A tryptophan on a strand near the N terminus marked the binding site on the target, the addiction module toxin RelE from the Parcubacteria group. Beside it lay a helical surface of leucine and valine side chains, bordered by lysines and glutamates. The binder was a 124-residue nanobody. All structures and outcomes described here were computed predictions, and none was measured.

Target sequence: MASVKWSGSALQDLEKLDKVIGKRIVEKVGWLEQNFFDIVPERLHRDLRDLYKLRVGDYRAVYSVNQGLIIIEKVGHRRDIYK

Starting nanobody: EVQLVESGGGLVQPGGSLRLSCAASGFTLSNSDVIGWVRRAPGKGEELVARLILIVDATSYADSVKGRFTISADISKNTAYLQMNSLRVEDTAVYYCAKQDMSYFSRRINADYWGQGTLVTVSS

Predicted complex (target, then binder):
């Protein structure tokens, strides 16, 4: 089973979001933790090898993976996540 | 000294209510905290009955207590609560308050701090 860590930046992003959206993102991250080894991670961008995205409606959680540790690096609206 | 102190346990009849409190001492509860209530009945393992993720105000409950228990927190009083309604004999357990940091959030309970527990006995 994978483990999840939230970066300080990701926690700041999460705190700024509407609570309903934030809750959905946290729940989907929980799903990712449970199912990580059963899915094919979706890259954030084809040129960014080390970053992946988790889709939550119009929002994204950007994460990296290091030996079974999932690090949530950034959370935001799909329009803003590449900036 | 850093502590979590539970209170509010006791003997209650089936159908009754209790409100447990978990007072933090020596540190301040913050939005980065995850608060959990865990119970242990004699001869059984630990069960996470309620969890509050403060940063998003998200709550979750074990199926066994949904609709009957409510977790909350009052940061201004540095205290978390578990309201237990419609109590049943199977709710008899020692109840522990637990706190963990959101940065190492996991579906399992990996609490930084645990209280000493408060006994809830539900019996006729």
């Amino acid at each position: 089973m994978a483990s999840v860590k939230w970066s300080g930046s990701a926690l700041q992003d999460l705190e700024k979001l509407d609570k309903v959206i934030g809750k959905r993102i946290v729940e989907k991250v929980g799903w990712l933790e449970q199912n990580f080894f059963d899915i094919v991670p979706e890259r954030l961008h084809r040129d960014l090898r080390d970053l992946y995205k988790l889709r939550v409606g119009d929002y994204r959680a950007v994460y990296s993976v290091n030996q079974g540790l999932i690090i949530i690096e950034k959370v935001g609206h799909r329009r803003d996540i590449y900036k | 000294e850093v502590q979590l102190v539970e209170s509010g346990g006791g003997l209650v009849q089936p159908g009754g209510s209790l409100r447990l409190s978990c007072a933090a001492s020596g540190f301040t509860l913050s939005n980065s905290d995850v608060i959990g209530w865990v119970r242990r009945a004699p001869g059984k393992g630990e069960e996470l009955v309620a969890r509050l993720i403060l940063i998003v105000d998200a709550t979750s409950y074990a199926d066994s207590v949904k609709g009957r228990f409510t977790i909350s927190a009052d940061i201004s009083k540095n205290t978390a609560y578990l309201q237990m309604n419609s109590l049943r004999v199977e709710d008899t357990a020692v109840y522990y308050c637990a706190k963990q940091d959101m940065s190492y959030f996991s579906r399992r309970i990996n609490a930084d701090y645990w209280g000493q527990g408060t006994l809830v006995t539900v019996s006729s």

Residues are numbered sequentially along each chain, without an antibody scheme. In the starting design, which served as the first lead, CDR1 reached target Glu15, CDR2 lay against the helices, and CDR3 ran from target Trp6 to Glu33 and Gln34. Every substitution was made in the nanobody.

The first variant combined p.Ala58Trp and p.Ser106Arg. Ala58 in CDR2 had rested against target Lys23, while Ser106 in CDR3 grazed target Glu33. The pair was predicted to destabilize the complex severely and was dropped. No reliable binding pose emerged. Two small side chains had become very large, so crowding at either position was a plausible cause.

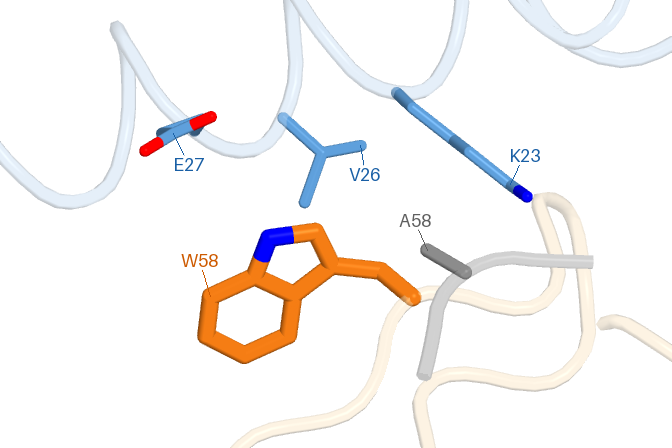
Substitution p.Ala58Trp near target Lys23, Val26 and Glu27, with the old side chain gray, the new one orange and target residues blue. Here and below, any dashes link polar atoms that lie close in one sampled model; some don't hold up in repeat predictions, and the text doesn't count them.

Next came p.Asn31Ser with p.Ile55Tyr. Asn31 in CDR1 had hydrogen-bonded to target Glu15; Ile55 in CDR2 had touched target Leu11 and Glu15, its backbone bonding to Lys19. This variant underperformed the current lead by a wide margin in silico and could not be placed with confidence. A long, polar-tipped ring may have fitted poorly where a compact aliphatic group had sat.

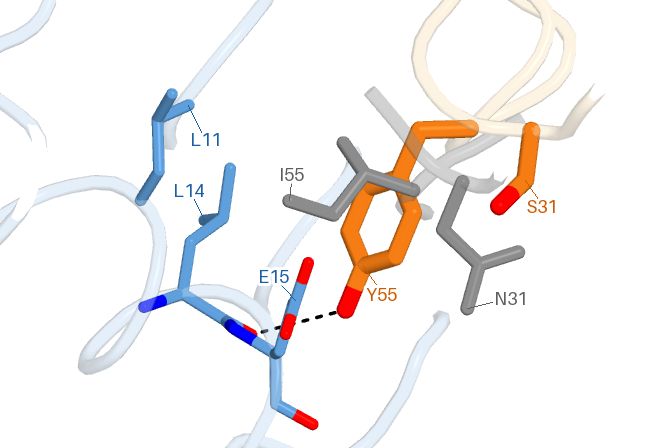
Substitutions p.Ile55Tyr and p.Asn31Ser beside target Leu11, Leu14 and Glu15.

In CDR3, p.Met102Glu was paired with p.Ser103Gly. Met102 had nestled among target Trp6, Leu11 and Val26, and Ser103 had shared a main-chain hydrogen bond with that tryptophan. Expected affinity was essentially unchanged, and the current lead stayed. The pose, however, shifted. Glu102 made a backbone hydrogen bond to target Lys5, and Gly103 had no lasting partner. Binder Val34 and Ile53 now met target Leu11 and Trp6, respectively, and binder Arg51 formed a salt bridge with target Glu33. These gains perhaps offset contacts lost by binder Asn31, Ile55 and Val56.

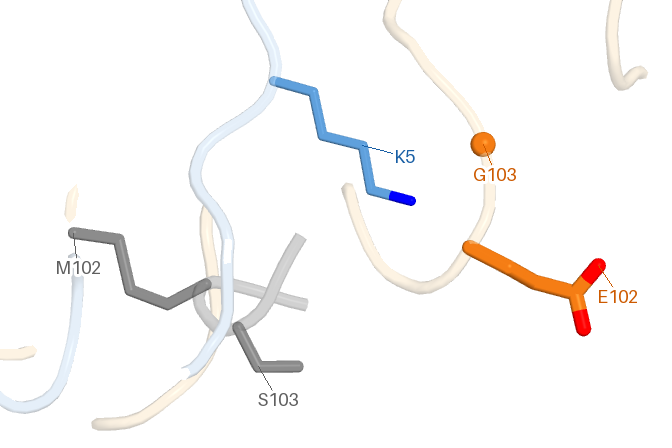
Substitutions p.Met102Glu and p.Ser103Gly near target Lys5, with the old binder superposed on the new pose.

Another variant carried p.Val56Asn and p.Ser106Tyr. Val56 in CDR2 had sat against target Leu14, Gly22, Lys23 and Val26, whereas Ser106 only brushed target Glu33. Affinity was expected to fall sharply, and no dependable pose was found. An amide on this largely nonpolar patch would probably shed water without finding hydrogen-bond partners, although the bulky tyrosine could also have contributed.

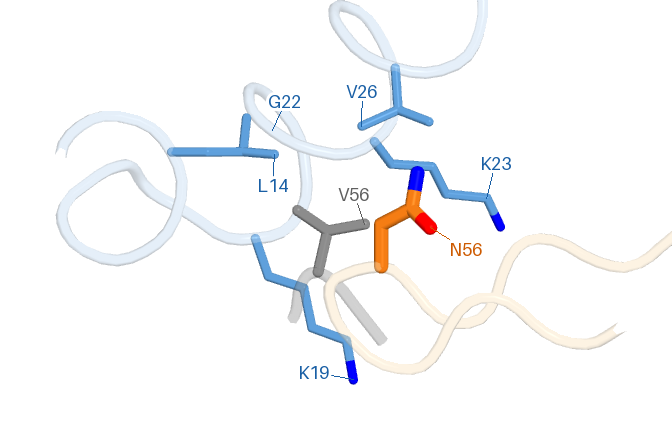
Substitution p.Val56Asn among target Leu14, Lys19, Gly22, Lys23 and Val26.

Three consecutive residues changed with p.Met102Phe, p.Ser103Tyr and p.Tyr104Leu. The originals had supplied, in order, hydrophobic packing around target Trp6, a bond to its backbone, and contact with target Lys5. The combination underperformed in silico, leaving the binding geometry uncertain. Two adjacent new rings may have been hard to accommodate along the target strand, but no single substitution could be blamed.

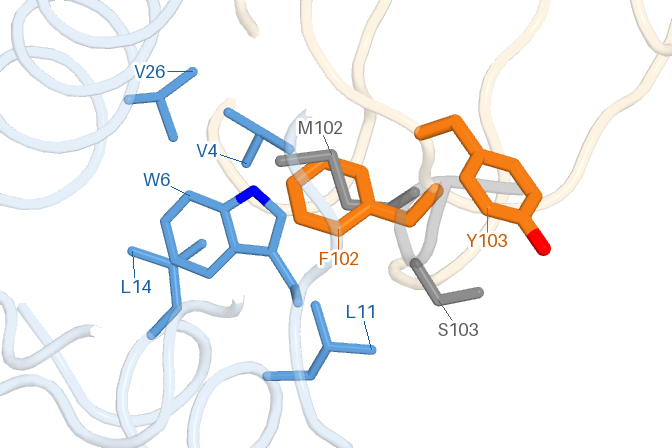
Substitutions p.Met102Phe and p.Ser103Tyr with target Val4, Trp6, Leu11, Leu14 and Val26.

The substitutions p.Asn31Asp and p.Ile55Pro replaced the amide bonded to target Glu15 and the isoleucine touching target Leu11, Glu15 and Lys19. They were predicted to destabilize the complex, and no convincing pose remained. Each offered a possible explanation: aspartate brings negative charge toward a glutamate, while proline restricts a loop and lacks a backbone NH.

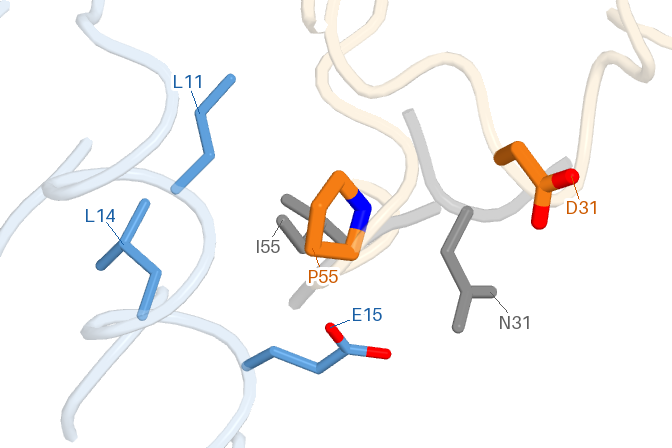
Substitutions p.Ile55Pro and p.Asn31Asp near target Leu11, Leu14 and Glu15.

The next variant contained p.Val56Glu, p.Asp57Glu and p.Met102Ile. Val56 had covered the patch around target Gly22, Asp57 had skimmed target Lys19, and Met102 had lain against target Trp6, Leu11 and Val26. A large reduction in affinity was expected. With no trustworthy pose to inspect, the cost of burying a carboxylate at position 56 was only a likely contributor.

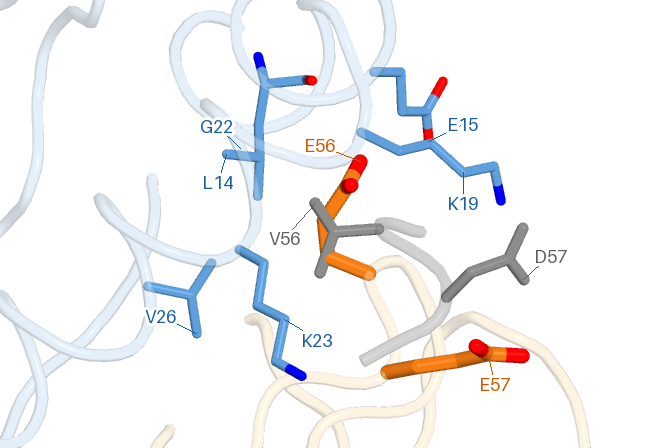
Substitutions p.Val56Glu and p.Asp57Glu facing target Leu14, Glu15, Lys19, Gly22, Lys23 and Val26.

On its own, p.Met102Trp altered the side chain lying among target Trp6, Leu11 and Val26. The variant underperformed the current lead in silico. The nanobody adopted a different pose, in which Trp102 touched target Gly8. This suggested that a broad, rigid indole could not occupy the space that flexible methionine had filled.

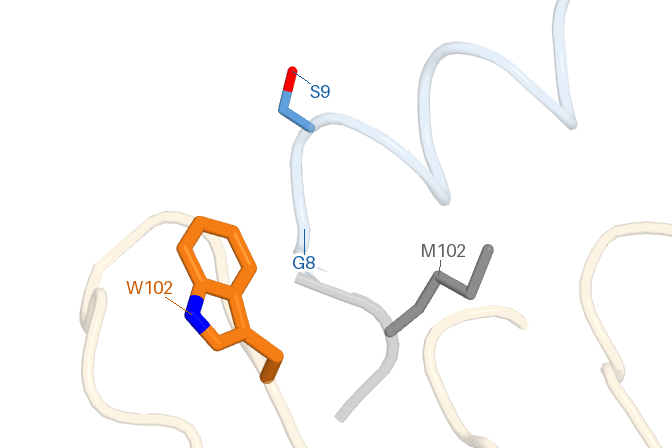
Substitution p.Met102Trp near target Gly8 and Ser9, with the old binder overlaid on the new pose.

Then p.Ala58Trp was combined with p.Met102His, changing the residues that met target Lys23 and the hydrophobic cluster around target Trp6. Strong destabilization was predicted, without a well-defined complex. Histidine is more polar and less pliable than methionine and may have suited the cluster poorly, though tryptophan at 58 had now appeared in two heavy losses.

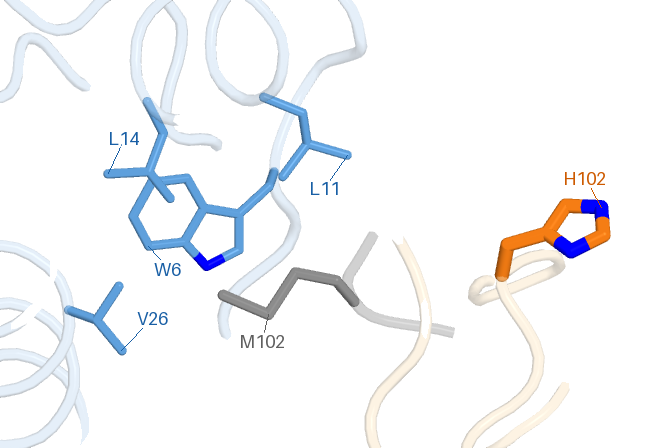
Substitution p.Met102His with target Trp6, Leu11, Leu14 and Val26, the variant superposed on the earlier design's pose.

A further variant brought together p.Ile55Trp, p.Ser103Met and p.Arg107His. Ile55 had contacted target Leu11, Glu15 and Lys19, and Ser103 the backbone of target Trp6. Arg107 in CDR3 had made a backbone hydrogen bond to target Glu33 while touching and bonding to target Gln34. In silico, the trio greatly underperformed and gave no credible pose. Excess bulk at 55 was one possible cause.

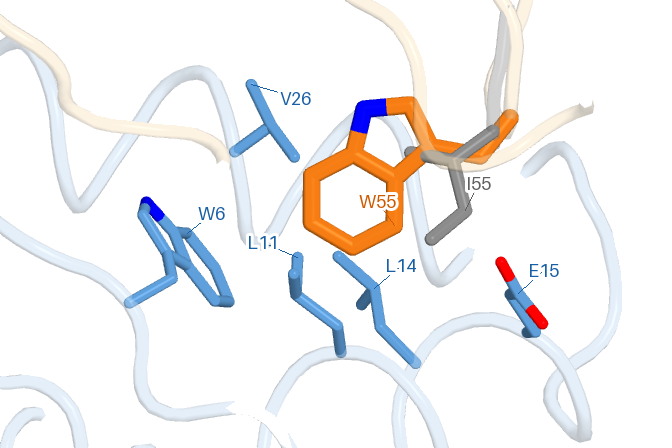
Substitution p.Ile55Trp beside target Trp6, Leu11, Leu14, Glu15 and Val26.

With p.Val56Ile and p.Arg107Glu, the valine over target Gly22 gained a carbon, and the residue beside target Glu33 and Gln34 reversed its charge. Predicted stability hardly moved, so the starting design remained the current lead. Ile56 kept all four of valine's partners. Glu107 retained the backbone bond to target Glu33 and leaned on target Gly30, while binder Phe105 reached target Val26 and binder Ser106 bonded to target Glu33. Position 56 apparently tolerated a slightly larger aliphatic group, and arginine at 107 seemed dispensable.

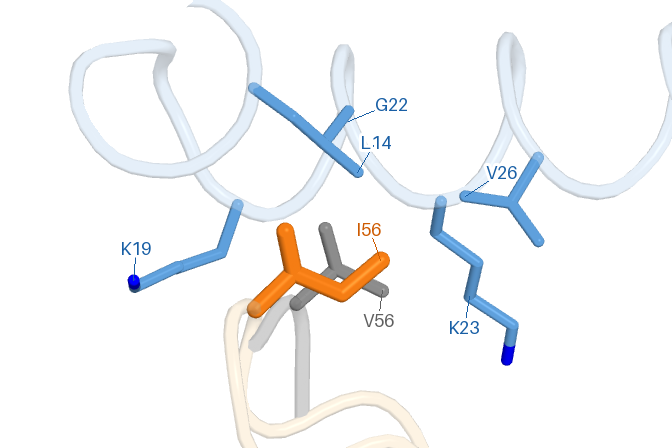
Substitution p.Val56Ile among target Leu14, Lys19, Gly22, Lys23 and Val26.

The pair p.Ala58Ser and p.Arg107Thr changed the alanine against target Lys23 and the arginine bonded to target Glu33 and Gln34. It was expected to enhance affinity, and both substitutions entered the current lead. Ser58 preserved the lysine contact, but Thr107 merely grazed target Val26. Elsewhere, binder Ser106 gained a hydrogen bond to target Glu33, and binder Arg108 met target Met1. The benefit may have come from CDR3 settling differently, since the replaced residues' own contacts did not explain it.

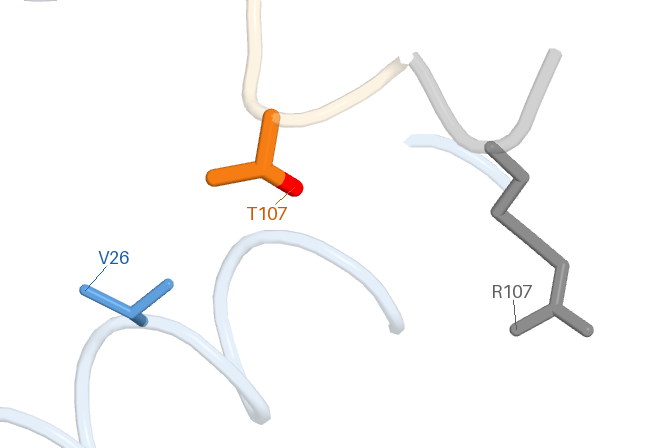
Substitution p.Arg107Thr near target Val26, with the old binder superposed on the new pose.

On this background came p.Ile55Leu, p.Met102Tyr and p.Ser106Gly. Ile55 had touched target Leu11, Leu14, Glu15 and Lys19. Met102 had packed against target Trp6 and Leu11 and paired with the Trp6 backbone, while Ser106 had bonded to target Glu33 and the main chain of target Val4. The set was predicted to destabilize the complex greatly, and its pose was unresolved. Altered branching, a rigid ring and a looser loop could each have contributed.

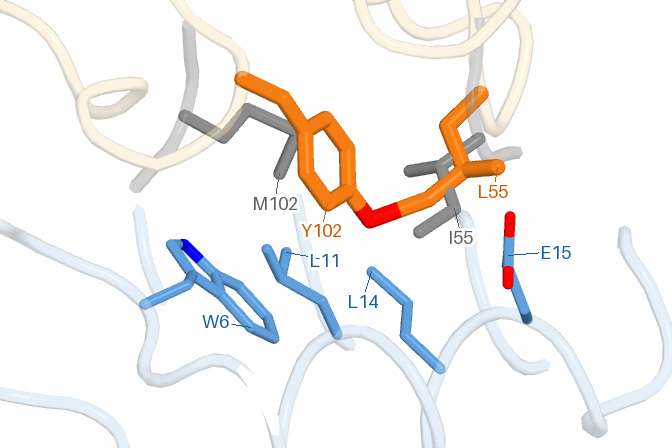
Substitutions p.Ile55Leu and p.Met102Tyr with target Trp6, Leu11, Leu14 and Glu15.

The single substitution p.Ile53Gln affected a CDR2 residue in only marginal contact with target Val26. It underperformed drastically in silico, yielding no reliable pose. So faint a contact did not account for the loss; the isoleucine may have supported the binding loops through hydrophobic packing that glutamine could not supply.

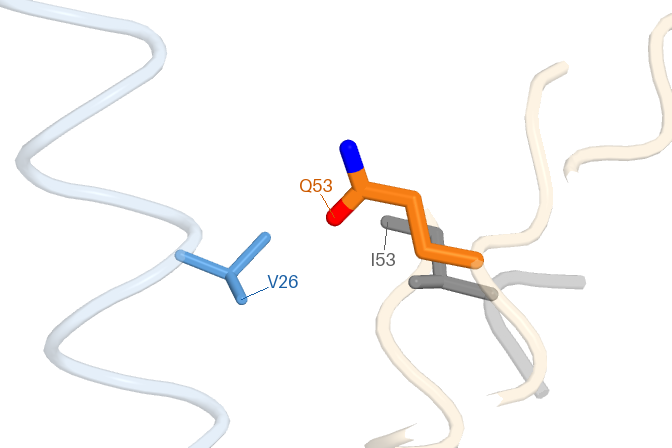
Substitution p.Ile53Gln beside target Val26.

Also made alone, p.Ser103Gln replaced a serine that, in the current lead, just brushed target Lys5, Trp6 and Leu11. It was predicted to stabilize the complex and was carried forward. Gln103 lay along target Lys5 and formed a main-chain hydrogen bond with target Trp6. Its longer side chain probably gave the lysine's methylene groups a packing surface, helping to align the two backbones.

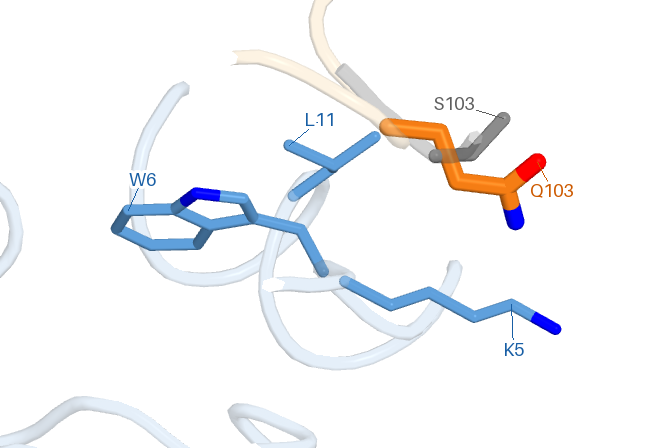
Substitution p.Ser103Gln with target Lys5, Trp6 and Leu11.

The following variant joined p.Asn31Ser, at the hydrogen bond to target Glu15, with p.Gln103Ser, at the contacts to target Lys5 and Trp6. Reduced affinity was expected, and the pair was set aside. Ser31 kept its bond, but Ser103 made only glancing contacts. New main-chain bonds from binder Met102 and Ser106, and a salt bridge from binder Asp57 to target Lys19, came with lost contacts at binder Ile55, Met102 and Tyr104. Given its benefit in isolation, losing the glutamine was the likelier cause.

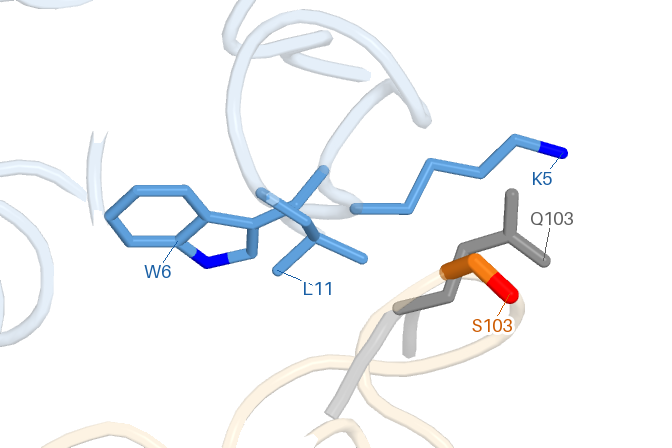
Substitution p.Gln103Ser near target Lys5, Trp6 and Leu11.

Next, p.Asn31Ser accompanied p.Gln103Tyr and p.Thr107Ser. Asn31 had bonded to target Glu15, and Gln103 had engaged target Lys5 and Trp6. Thr107 by now rested on target Gly30 and Glu33, hydrogen-bonding to Glu33 and Gln34. The variant fell far short of the current lead in silico. The hydrogen bonds survived at all three positions, but Tyr103 packed against target Ser7 and Leu11 instead of Lys5, and Ser107 lacked threonine's packing. Hydrogen bonds alone thus seemed insufficient.

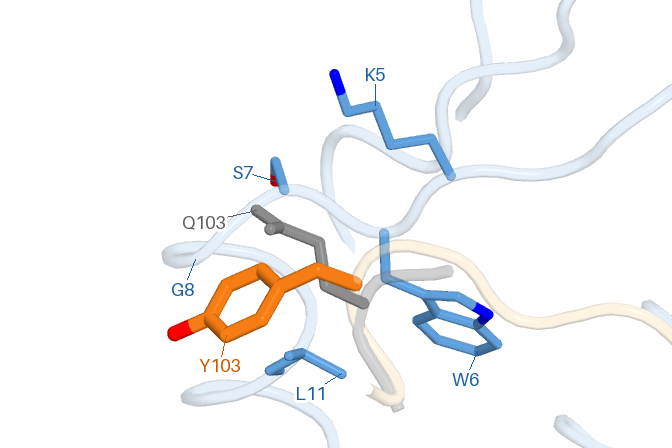
Substitution p.Gln103Tyr with target Lys5, Trp6, Ser7, Gly8 and Leu11.

Another combination comprised p.Asn31Ser, p.Ser58Ala and p.Ile109Phe. Asn31 had bonded to target Glu15, Ser58 had touched target Lys23, and Ile109 in CDR3 had no persistent target contact. This variant outperformed the current lead in silico and replaced it. Ser31 and Ala58 kept the same partners, and Phe109 found none, so the contacts left the gain unexplained. An effect on loop conformation was possible.

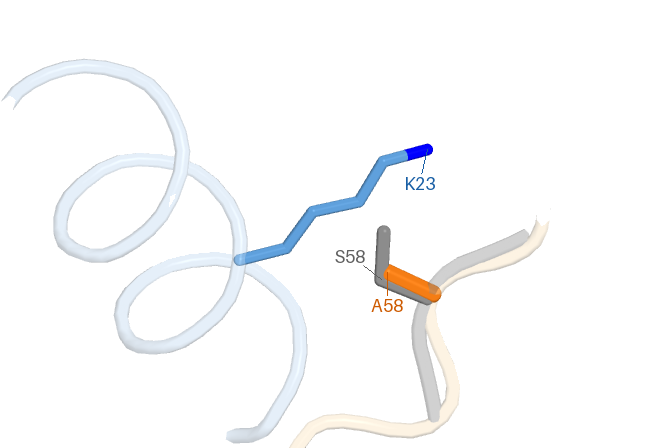
Substitution p.Ser58Ala against target Lys23.

The substitution p.Ser31Asp then changed the serine hydrogen-bonded to target Glu15. It was expected to reduce affinity and was not retained. Asp31 placed its carboxylate close to that of the glutamate, most likely exchanging a favorable bond for electrostatic repulsion.

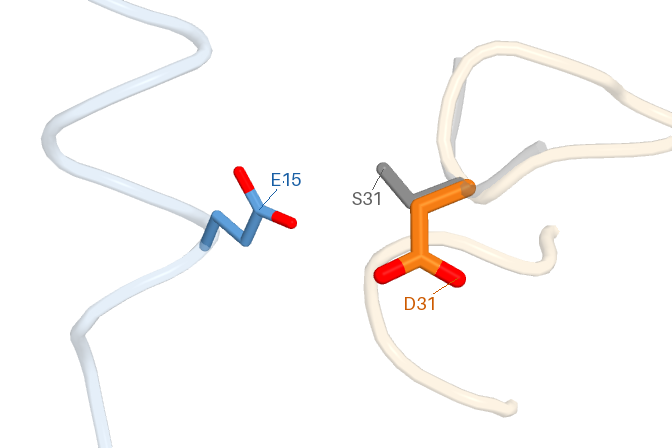
Substitution p.Ser31Asp beside target Glu15.

The best design overall therefore differed from the start by p.Asn31Ser, p.Ser103Gln, p.Arg107Thr and p.Ile109Phe, position 58 having returned to alanine. It far outperformed the starting nanobody in silico, and its interface was predicted with confidence.

Final nanobody: EVQLVESGGGLVQPGGSLRLSCAASGFTLSSSDVIGWVRRAPGKGEELVARLILIVDATSYADSVKGRFTISADISKNTAYLQMNSLRVEDTAVYYCAKQDMQYFSTRFNADYWGQGTLVTVSS

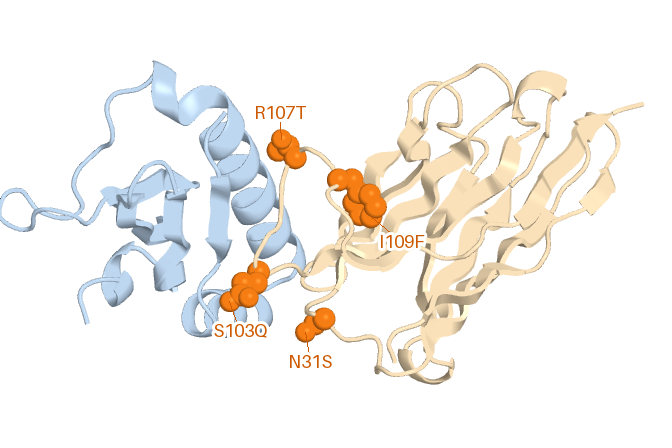
The whole final complex, with the target pale blue, the binder pale orange and side chains that differ from the start as orange spheres.

Against this target, the predictions favored a nonaromatic hydrophobic center on the binder: Ile55 against target Leu11 and Leu14, valine or isoleucine at 56 over target Gly22 and Val26, and flexible Met102 beside target Trp6. They also favored keeping binder Ile53 and a small residue at 58. Along the target strand, binder Gln103 combined backbone pairing with packing against target Lys5, which binder Tyr104 also touched. At the acidic edges, small neutral polar residues were preferred: serine or asparagine at 31 for target Glu15, and binder Ser106 and Thr107 for target Glu33.

The clearest binder substitutions to avoid, each tested alone, were aspartate at 31, glutamine at 53 and tryptophan at 102. The predictions also disfavored aromatic residues at 55, 58 and 103, polar or charged residues at 56, and large residues at 106, although that evidence came only from combined substitutions.